Q: The target is a NUDIX domain-containing protein, with this sequence: MYKNYRKGIFCVVYYRKEFLLLHRKLHWKGWEFPKGGIKRGESKEKAALREVKEETGLDVLKLRKFPVKGRFTYDKRTQASRKARGATYVLFSALVEKNKVRLCRKEHDGFRWCSAEEALGLLTWPNQRHCLEIVAKSLGIRK

The starting minibinder is: MDPVIDILKNPDGKSLTITVTKYNDDGTVAKQKSIILKGVKSVSDIKSVSVDPDNIDNIKYELVQ

Predicted starting complex, target first:
């Protein structure tokens, strides 16, 4: 069985008081914010910027790296596919302009600009809801 | 507590500001340091930012080549 964790990032994308959620269609259906693995030789910052650009087409105006880390375990099918037990992440937020979103159609079929409350209601995974609360608090939107 | 690192495109569109903020346990600011990178126009031009958590006055960065 695999014991290693893939290194990755979570990036909460926002404009003013709205958060960009992506609707996932690949492997499972639900709402998430941008996330992904760090490539060999790639910094955490570069990975966050690359994932936001690839998944949304948006340019980042302000990137914040939080002192927030976590990890999660993959299901067995994903472990076999990724050859890893799970992934770790470092939390970022990214301020963007509210420009035209250009989705990576391989993984996502929709997007939505949400208030913090809407995003918390839509996000599928508890760790992402927790991360959104951290970012919203940092923006003065939630207590 | 590890510091928070911000990379901001300044309103002039021609410079970036990197800000490192160290917080106390109660959430108040303990120390903050900023540097301005003139002639760097996009956040995506930053490859990495690193800082010693015990000496945030020495902000190190790399640009994408």
């Amino acid at each position: 069985m695999y014991k290693n964790y893939r290194k990755g990032i979570f990036c909460v994308v926002y404009y003013r008081k709205e958060f960009l959620l992506l609707h996932r269609k690949l492997h499972w259906k639900g709402w998430e914010f941008p996330k992904g693995g760090i490539k060999r030789g790639e910094s955490k910052e570069k990975a966050a910027l690359r994932e936001v650009k690839e998944e949304t087409g948006l340019d980042v105006l302000k990137l914040r790296k939080f002192p927030v880390k976590g990890r999660f375990t993959y299901d067995k099918r994903t472990q076999a596919s990724r050859k890893a037990r799970g992934a770790t992440y470092v939390l970022f937020s990214a301020l963007v302009e509210k420009n035209k979103v250009r989705l990576c159609r391989k993984e996502h079929d929709g997007f939505r600009w949400c208030s913090a409350e809407e995003a918390l209601g839509l996000l599928t995974w508890p760790n992402q809801r927790h991360c959104l609360e951290i970012v919203a608090k940092s923006l003065g939107i939630r207590k | 507590m590890d510091p928070v690192i911000d990379i901001l495109k300044n309103p002039d569109g021609k410079s970036l500001t990197i800000t490192v903020t160290k917080y106390n346990d109660d959430g108040t600011v303990a120390k903050q340091k900023s540097i301005i990178l003139k002639g760097v126009k996009s956040v995506s031009d930053i490859k990495s930012v690193s800082v010693d958590p015990d000496n945030i006055d020495n902000i190190k960065y790399e640009l994408v080549q």

A: Every structure and every effect on binding here is a computed prediction, not a measurement.

Q: The first design swaps Asp2 to Asn in a binder loop, where the aspartate grazes the target's Pro67. What happens?

A: The complex is predicted to be about as stable as before. Asn2 makes the same light contact, so the charge seems to matter little. The starting design remains the parent sequence.

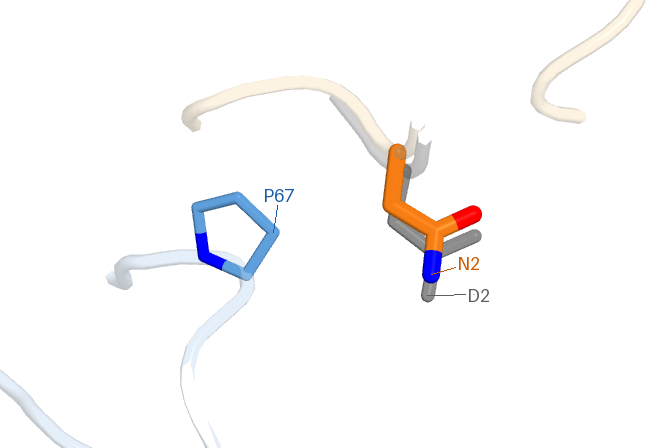
Asp2 to Asn near Pro67, with the old side chain gray, the new one orange and target residues blue. These views use one predicted model apiece and draw its polar contacts as dashes; the text follows the consensus of the predictions, so the two can differ.

Q: Asp6, in the binder's first strand, rests against target Lys62 and Arg64 and forms a salt bridge with the arginine. What about Asp6 to Glu?

A: That is predicted to destabilize the complex greatly, and no reliable binding arrangement emerges. Glutamate keeps the charge but is one carbon longer, so the site may need aspartate's shorter reach.

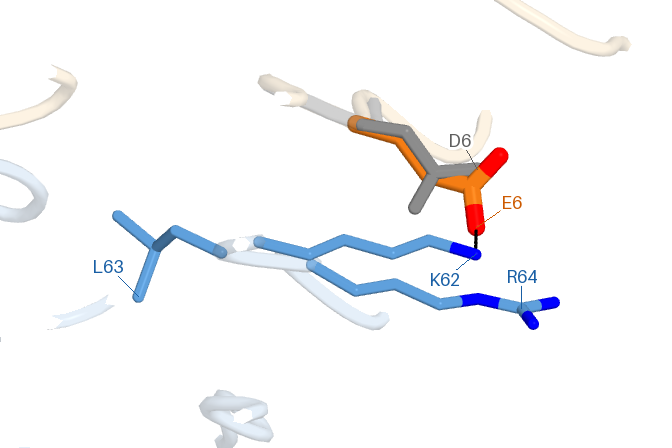
Asp6 to Glu, with target Lys62, Leu63 and Arg64.

Q: The binder's loop residue Val43 sits against target Leu49, Val60 and Leu61. How does Val43 to Met fare?

A: Predicted stability hardly moves, and the parent sequence stays. Methionine keeps this hydrophobic patch covered and also reaches target Lys62, while the binder's Val64 loses contact with target Lys46. The gain and loss may cancel.

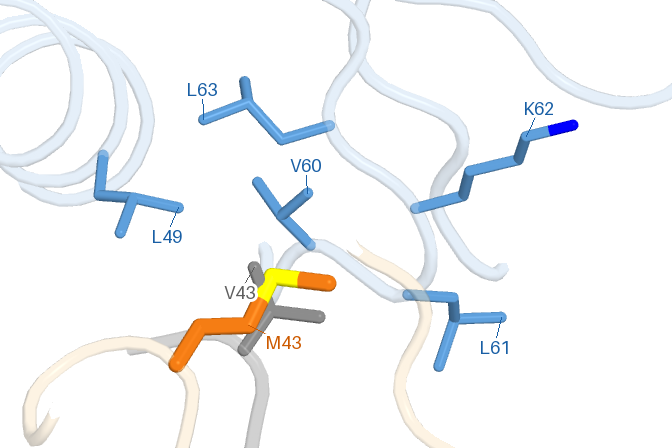
Val43 to Met, with target Leu49, Val60, Leu61, Lys62 and Leu63.

Q: And Leu8 to Ile, where the leucine in the binder's first strand leans on target Lys62?

A: The swap is predicted to stabilize the complex, and it enters the parent sequence. Ile8 has the same partner, so contacts don't explain the gain. Its branching near the backbone may suit the strand.

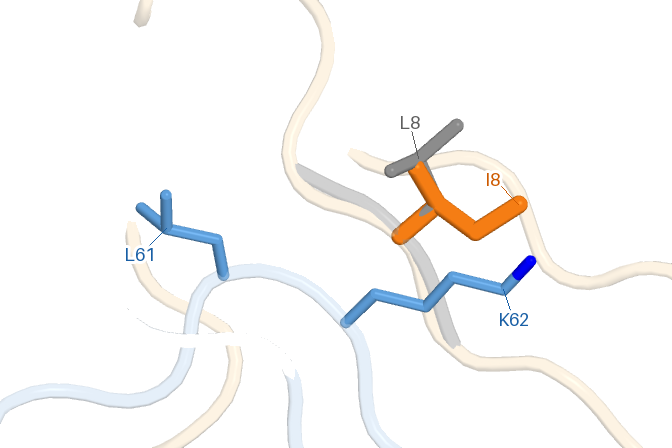
Leu8 to Ile beside target Leu61 and Lys62.

Q: Suppose Pro3 to Leu, Asp6 to Glu and Val64 to Glu come together. The binder's Pro3 brushes target Lys65 and Pro67, Asp6 pairs with target Arg64, and Val64, in a loop, has no consistent partner in this parent sequence.

A: The set is predicted to destabilize the complex severely. The binder sits differently, with Leu3 against target Asp109 and Glu6 salt-bridged to target Arg102. Glu64 pairs with target Lys98 but lies near the like-charged Glu18. Glu6 is a plausible culprit, having fared badly alone, though the others may contribute.

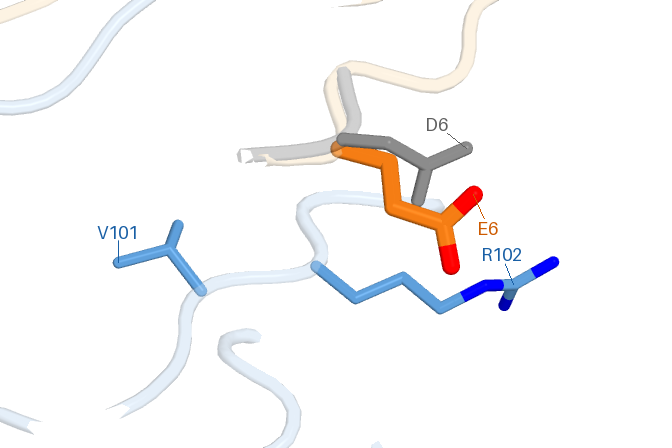
Asp6 to Glu in the superimposed binders, with target Val101 and Arg102.

Q: Lys9, in the binder's first strand, lies against target Leu61 and shares a backbone hydrogen bond with it. What does Lys9 to Met do?

A: It is predicted to leave stability essentially unchanged, so it isn't kept. Both contacts survive, probably because methionine can stand in for lysine's hydrocarbon stem and the hydrogen bond uses only the backbone.

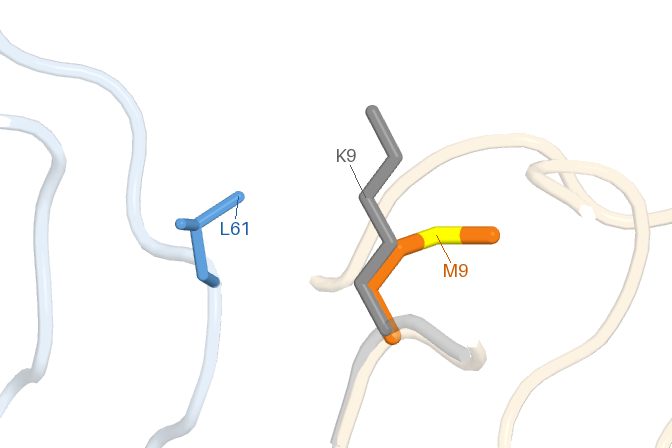
Lys9 to Met beside target Leu61.

Q: What about Met1 to Trp, Ser48 to Lys and Val49 to Tyr? The binder's Met1 has no regular partner. In its fourth strand, Ser48 skims target Ser43 and Glu45, and Val49 skims Glu45.

A: Together they are predicted to destabilize the complex sharply, leaving its arrangement uncertain. Larger side chains on the fourth strand could crowd the interface, but no single swap can be blamed.

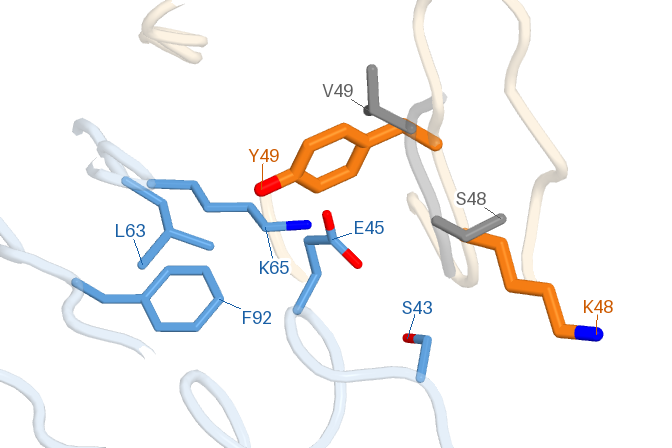
Ser48 to Lys and Val49 to Tyr, overlaid on the parent complex with target Ser43, Glu45, Leu63, Lys65 and Phe92.

Q: How about Asp2 to Leu, at the binder position that just touches target Pro67?

A: This is predicted to destabilize the complex, even though Leu2 makes fuller contact with Pro67. Since asparagine was tolerated, this loop position may prefer a small polar residue. More contact need not mean a better design.

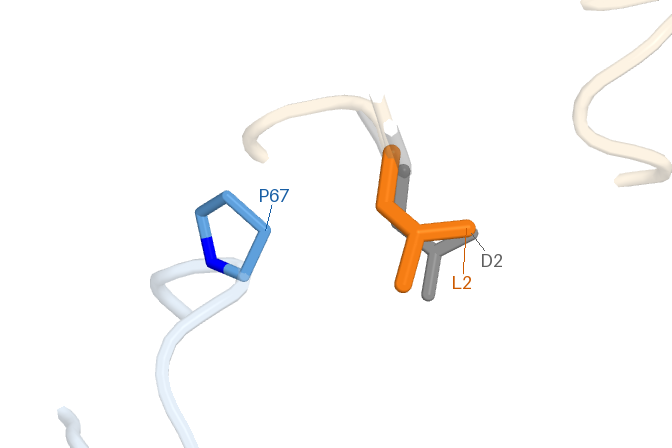
Asp2 to Leu beside target Pro67.

Q: Another design combines Asp2 to Arg, Pro3 to Ala and Ser44 to Gly, all in binder loops. The old contacts are light: Asp2 with target Pro67, Pro3 with Lys65 and Pro67, and Ser44 with Leu49.

A: The combination is predicted to destabilize the complex greatly, and the binder relocates. Arg2 hydrogen-bonds to the backbone of target Cys104 and rests on Lys106. Ala3 grazes target Leu103 and His108, and Gly44 hydrogen-bonds through its backbone to target Lys98. Looser loops or added positive charge might disfavor the original, lysine-rich site, but these effects can't be separated.

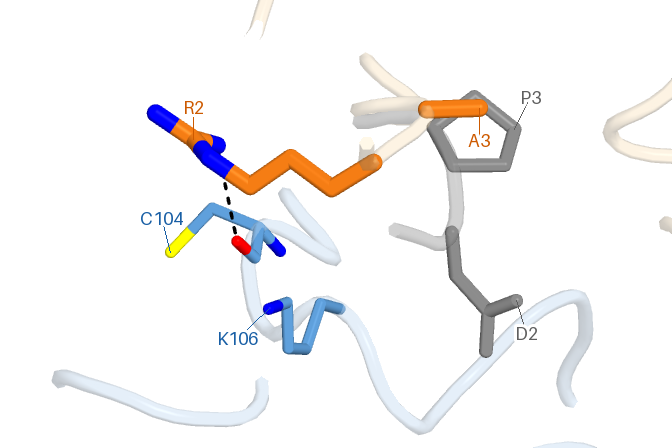
Asp2 to Arg and Pro3 to Ala in the superimposed binders, with target Cys104 and Lys106.

Q: Val4, in the binder's first strand, nestles against target Arg64 and Pro67. What comes of Val4 to Thr?

A: The prediction is a large destabilization. Thr4 keeps Pro67 but loses Arg64. Threonine has nearly valine's shape, with a hydroxyl replacing one methyl, which suggests that this spot needs a nonpolar surface.

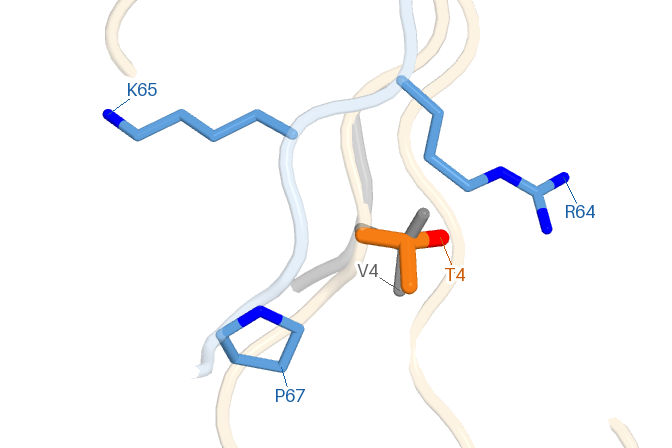
Val4 to Thr, with target Arg64, Lys65 and Pro67.

Q: Consider Pro3 to Ala, Ile46 to Pro and Lys47 to Arg. The binder's Pro3 grazes target Lys65 and Pro67, its loop residue Ile46 grazes target Leu49, and the backbone of Lys47, in its fourth strand, hydrogen-bonds to target Ser43.

A: These are predicted to destabilize the complex heavily, with no dependable placement of the binder. Proline at 46 could distort the backbone beside that hydrogen bond, though none of the swaps appears alone.

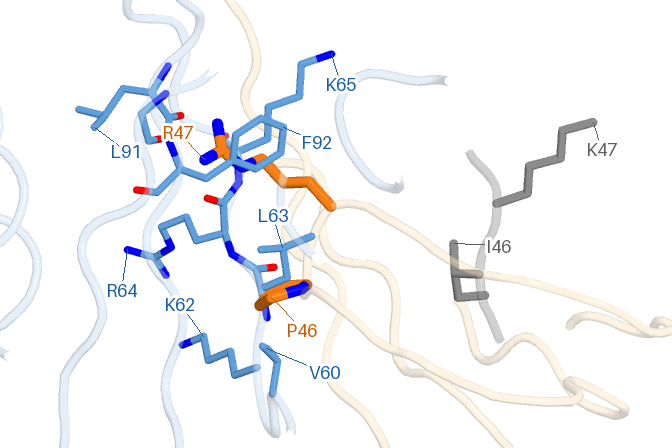
Ile46 to Pro and Lys47 to Arg, overlaid on the parent complex with target residues including Val60, Leu63, Lys65 and Phe92.

Q: What if Met1 to Gln accompanies Ile8 to Met? The binder's Met1 has no lasting contact, and Ile8 rests on target Lys62.

A: The pair is predicted to stabilize the complex, and both swaps join the parent sequence. Gln1 still lacks a partner, and Met8 stays on Lys62. Flexible methionine may fit the lysine's stem better, but neither the contacts nor the pairing lets either swap claim the gain.

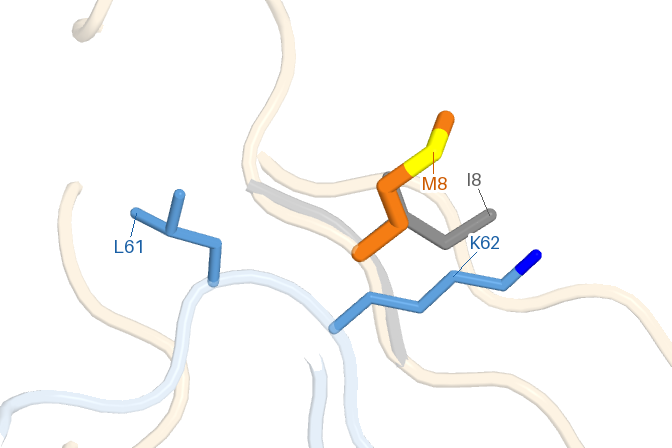
Ile8 to Met beside target Leu61 and Lys62.

Q: Ile7, in the binder's first strand, shares a backbone hydrogen bond with target Leu63. And Ile7 to Trp?

A: Tryptophan is predicted to destabilize the complex drastically, and no clear binding geometry remains. A backbone bond still needs room for the side chain, and the bulky ring may disturb the strand pairing or the binder's own fold.

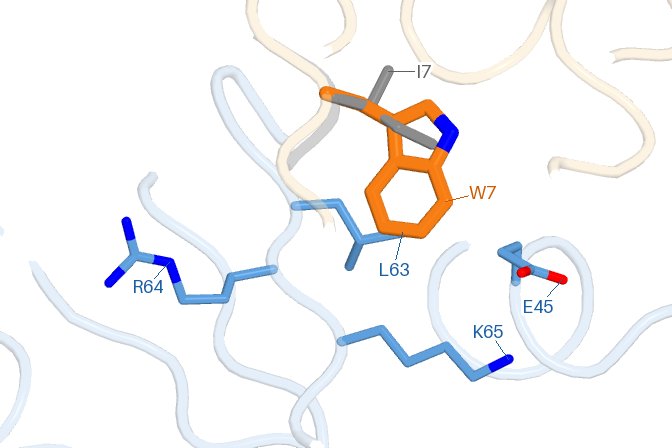
Ile7 to Trp, with target Glu45, Leu63, Arg64 and Lys65.

Q: What about Val4 to Asp, replacing the binder's valine against target Arg64 and Pro67?

A: A large loss of stability is predicted, and the binder's position becomes uncertain. Despite the nearby arginine, a charge seems a poor substitute for nonpolar contact, in keeping with the threonine result.

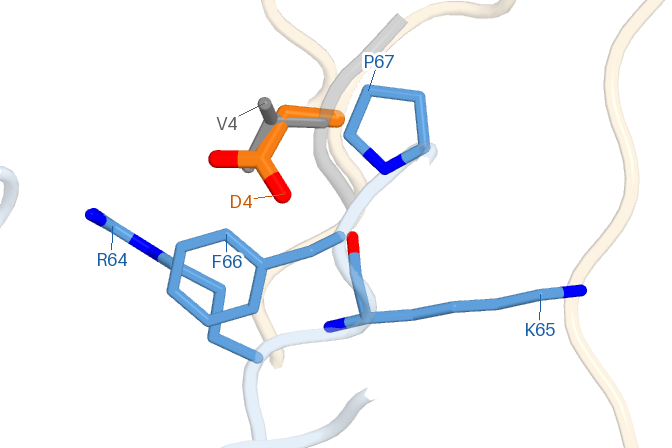
Val4 to Asp, overlaid on the parent complex with target Arg64, Lys65, Phe66 and Pro67.

Q: Take Ile46 to Asn with Ser48 to Gly. The binder's Ile46 lightly touches target Lys46 and Leu49, and Ser48 lightly touches target Ser43 and Glu45.

A: The two are predicted to destabilize the complex greatly, without yielding a trustworthy arrangement. Such light contacts hardly explain that. Losing a hydrophobic side chain and putting glycine in a strand may weaken the binder's fold.

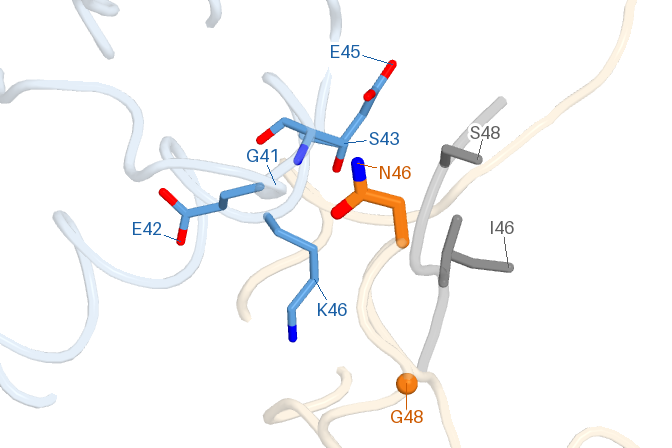
Ile46 to Asn and Ser48 to Gly, overlaid on the parent complex with target Gly41, Glu42, Ser43, Glu45 and Lys46.

Q: How do Gln1 to Met, Val64 to Glu and Gln65 to Glu fare? The binder's Val64 now lies against target Lys46, while its terminal Gln1 and Gln65 have no stable partners.

A: They are predicted to stabilize the complex, and all three pass into the parent sequence. Glu64 stays against Lys46, on a target helix, and adds a salt bridge. Met1 brushes target Pro67, and Glu65 makes no regular contact. The charge pair is an appealing explanation, though it isn't isolated.

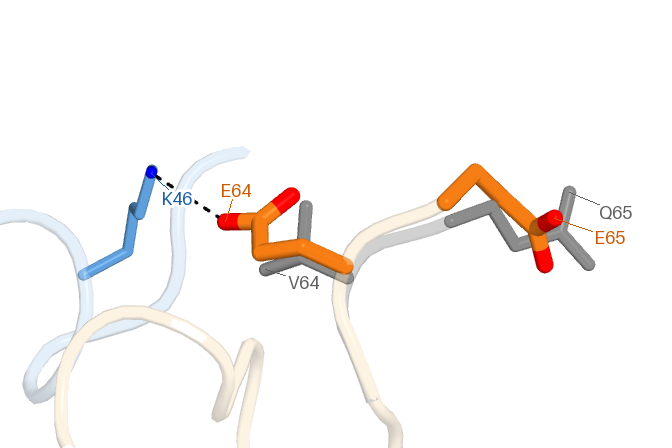
Val64 to Glu and Gln65 to Glu, with target Lys46.

Q: And Pro3 to Ile with Met8 to Ile? The binder's Pro3 skims target Lys65 and Pro67, and Met8 leans on target Lys62.

A: This design is predicted to destabilize the complex severely, and the binder has no convincing placement. Ile8 served in an earlier parent sequence, so suspicion falls more on losing Pro3, whose rigidity may position the first strand.

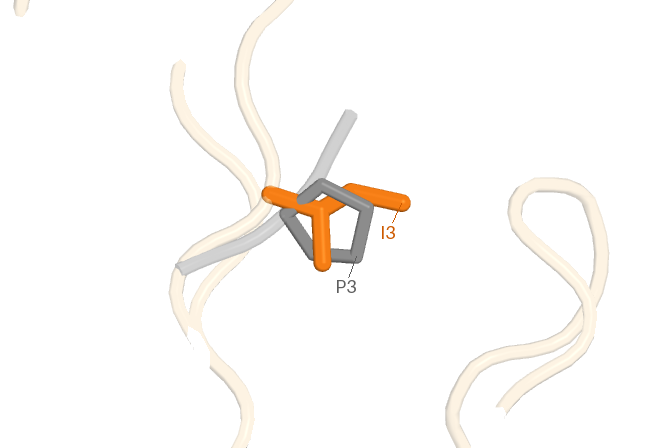
Pro3 to Ile, overlaid on the parent complex, with no target residue near enough to draw.

Q: What follows from Val4 to Glu with Ser44 to Asn? The binder's Val4 sits against target Arg64 and Pro67, and Ser44 grazes target Lys46 and Leu49.

A: The complex is predicted to be much less stable. Glu4 keeps both partners, Asn44 adds a faint contact with target Asp59, and the binder's Asp6 gains a salt bridge to target Lys62. Those contacts don't explain the loss, but a polar residue at position 4 fits the earlier pattern, even if Asn44 may share the blame.

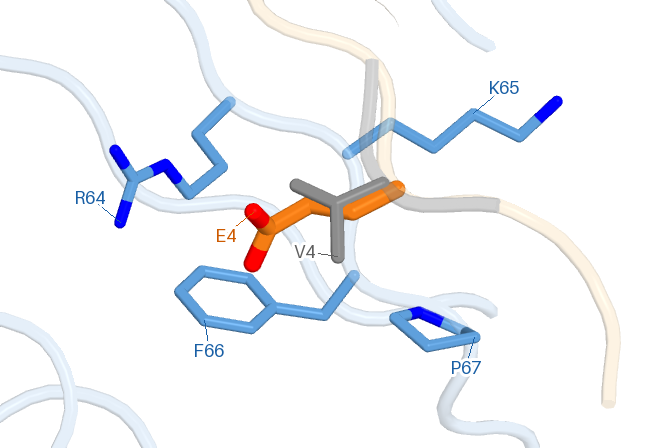
Val4 to Glu, with target Arg64, Lys65, Phe66 and Pro67.

Q: Val49, in the binder's fourth strand, only just reaches target Glu45. What does Val49 to Ala do?

A: It is predicted to destabilize the complex greatly, so the parent sequence stands. Ala49 grazes target Glu45 and Lys65, which explains little. Valine may be needed to support the strand or the binder's core.

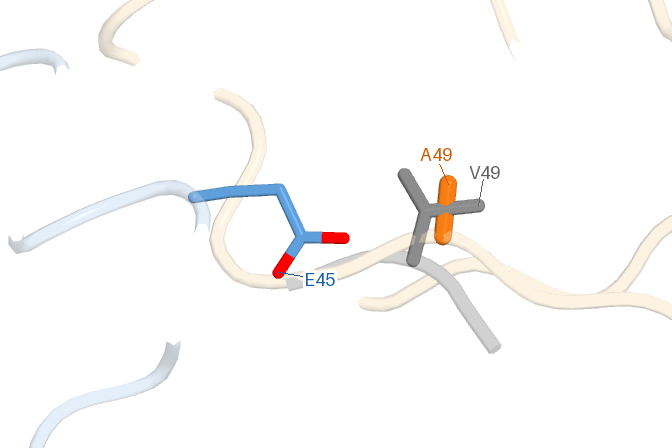
Val49 to Ala near target Glu45.

Q: Which design is best overall?

A: The one carrying Leu8 to Met, Val64 to Glu and Gln65 to Glu. Its interface is modelled with confidence, and its complex is predicted to be far more stable than the starting one.

Its sequence is: MDPVIDIMKNPDGKSLTITVTKYNDDGTVAKQKSIILKGVKSVSDIKSVSVDPDNIDNIKYELEE

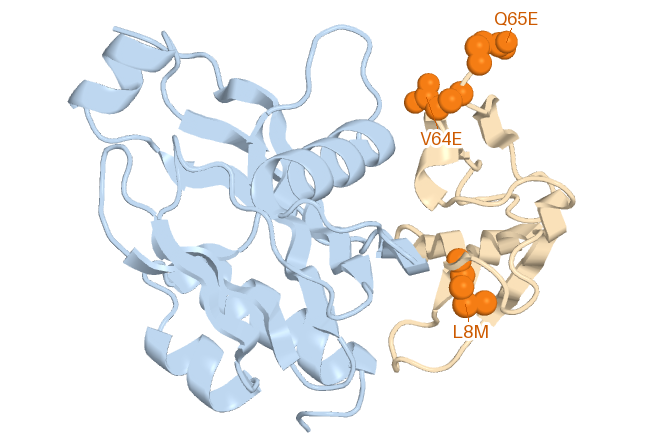
The whole final complex, with the target pale blue, the binder pale orange and side chains that differ from the start as orange spheres.

Q: What does this target want from a binder?

A: The predictions favor strand pairing, with the backbones of the binder's Ile5, Ile7 and Lys9 hydrogen-bonded to target Lys65, Leu63 and Leu61. Along that strand, they favor nonpolar valine at 4 against target Arg64 and Pro67, short acidic aspartate at 6 for Arg64, and a hydrophobic residue at 8 on Lys62, with methionine in the best design. Position 9 accepts lysine or methionine.

Elsewhere, they favor valine or methionine at binder position 43, over target Leu49, Val60 and Leu61. The best design also keeps the backbone bond from its Lys47 to target Ser43 and pairs its Glu64 with target Lys46.

They disfavor polar residues at binder position 4, glutamate at 6, tryptophan at 7, leucine at 2 and alanine at 49. Keeping Pro3, Ile46 and Ser48 also looks prudent, although that evidence comes only from combined swaps.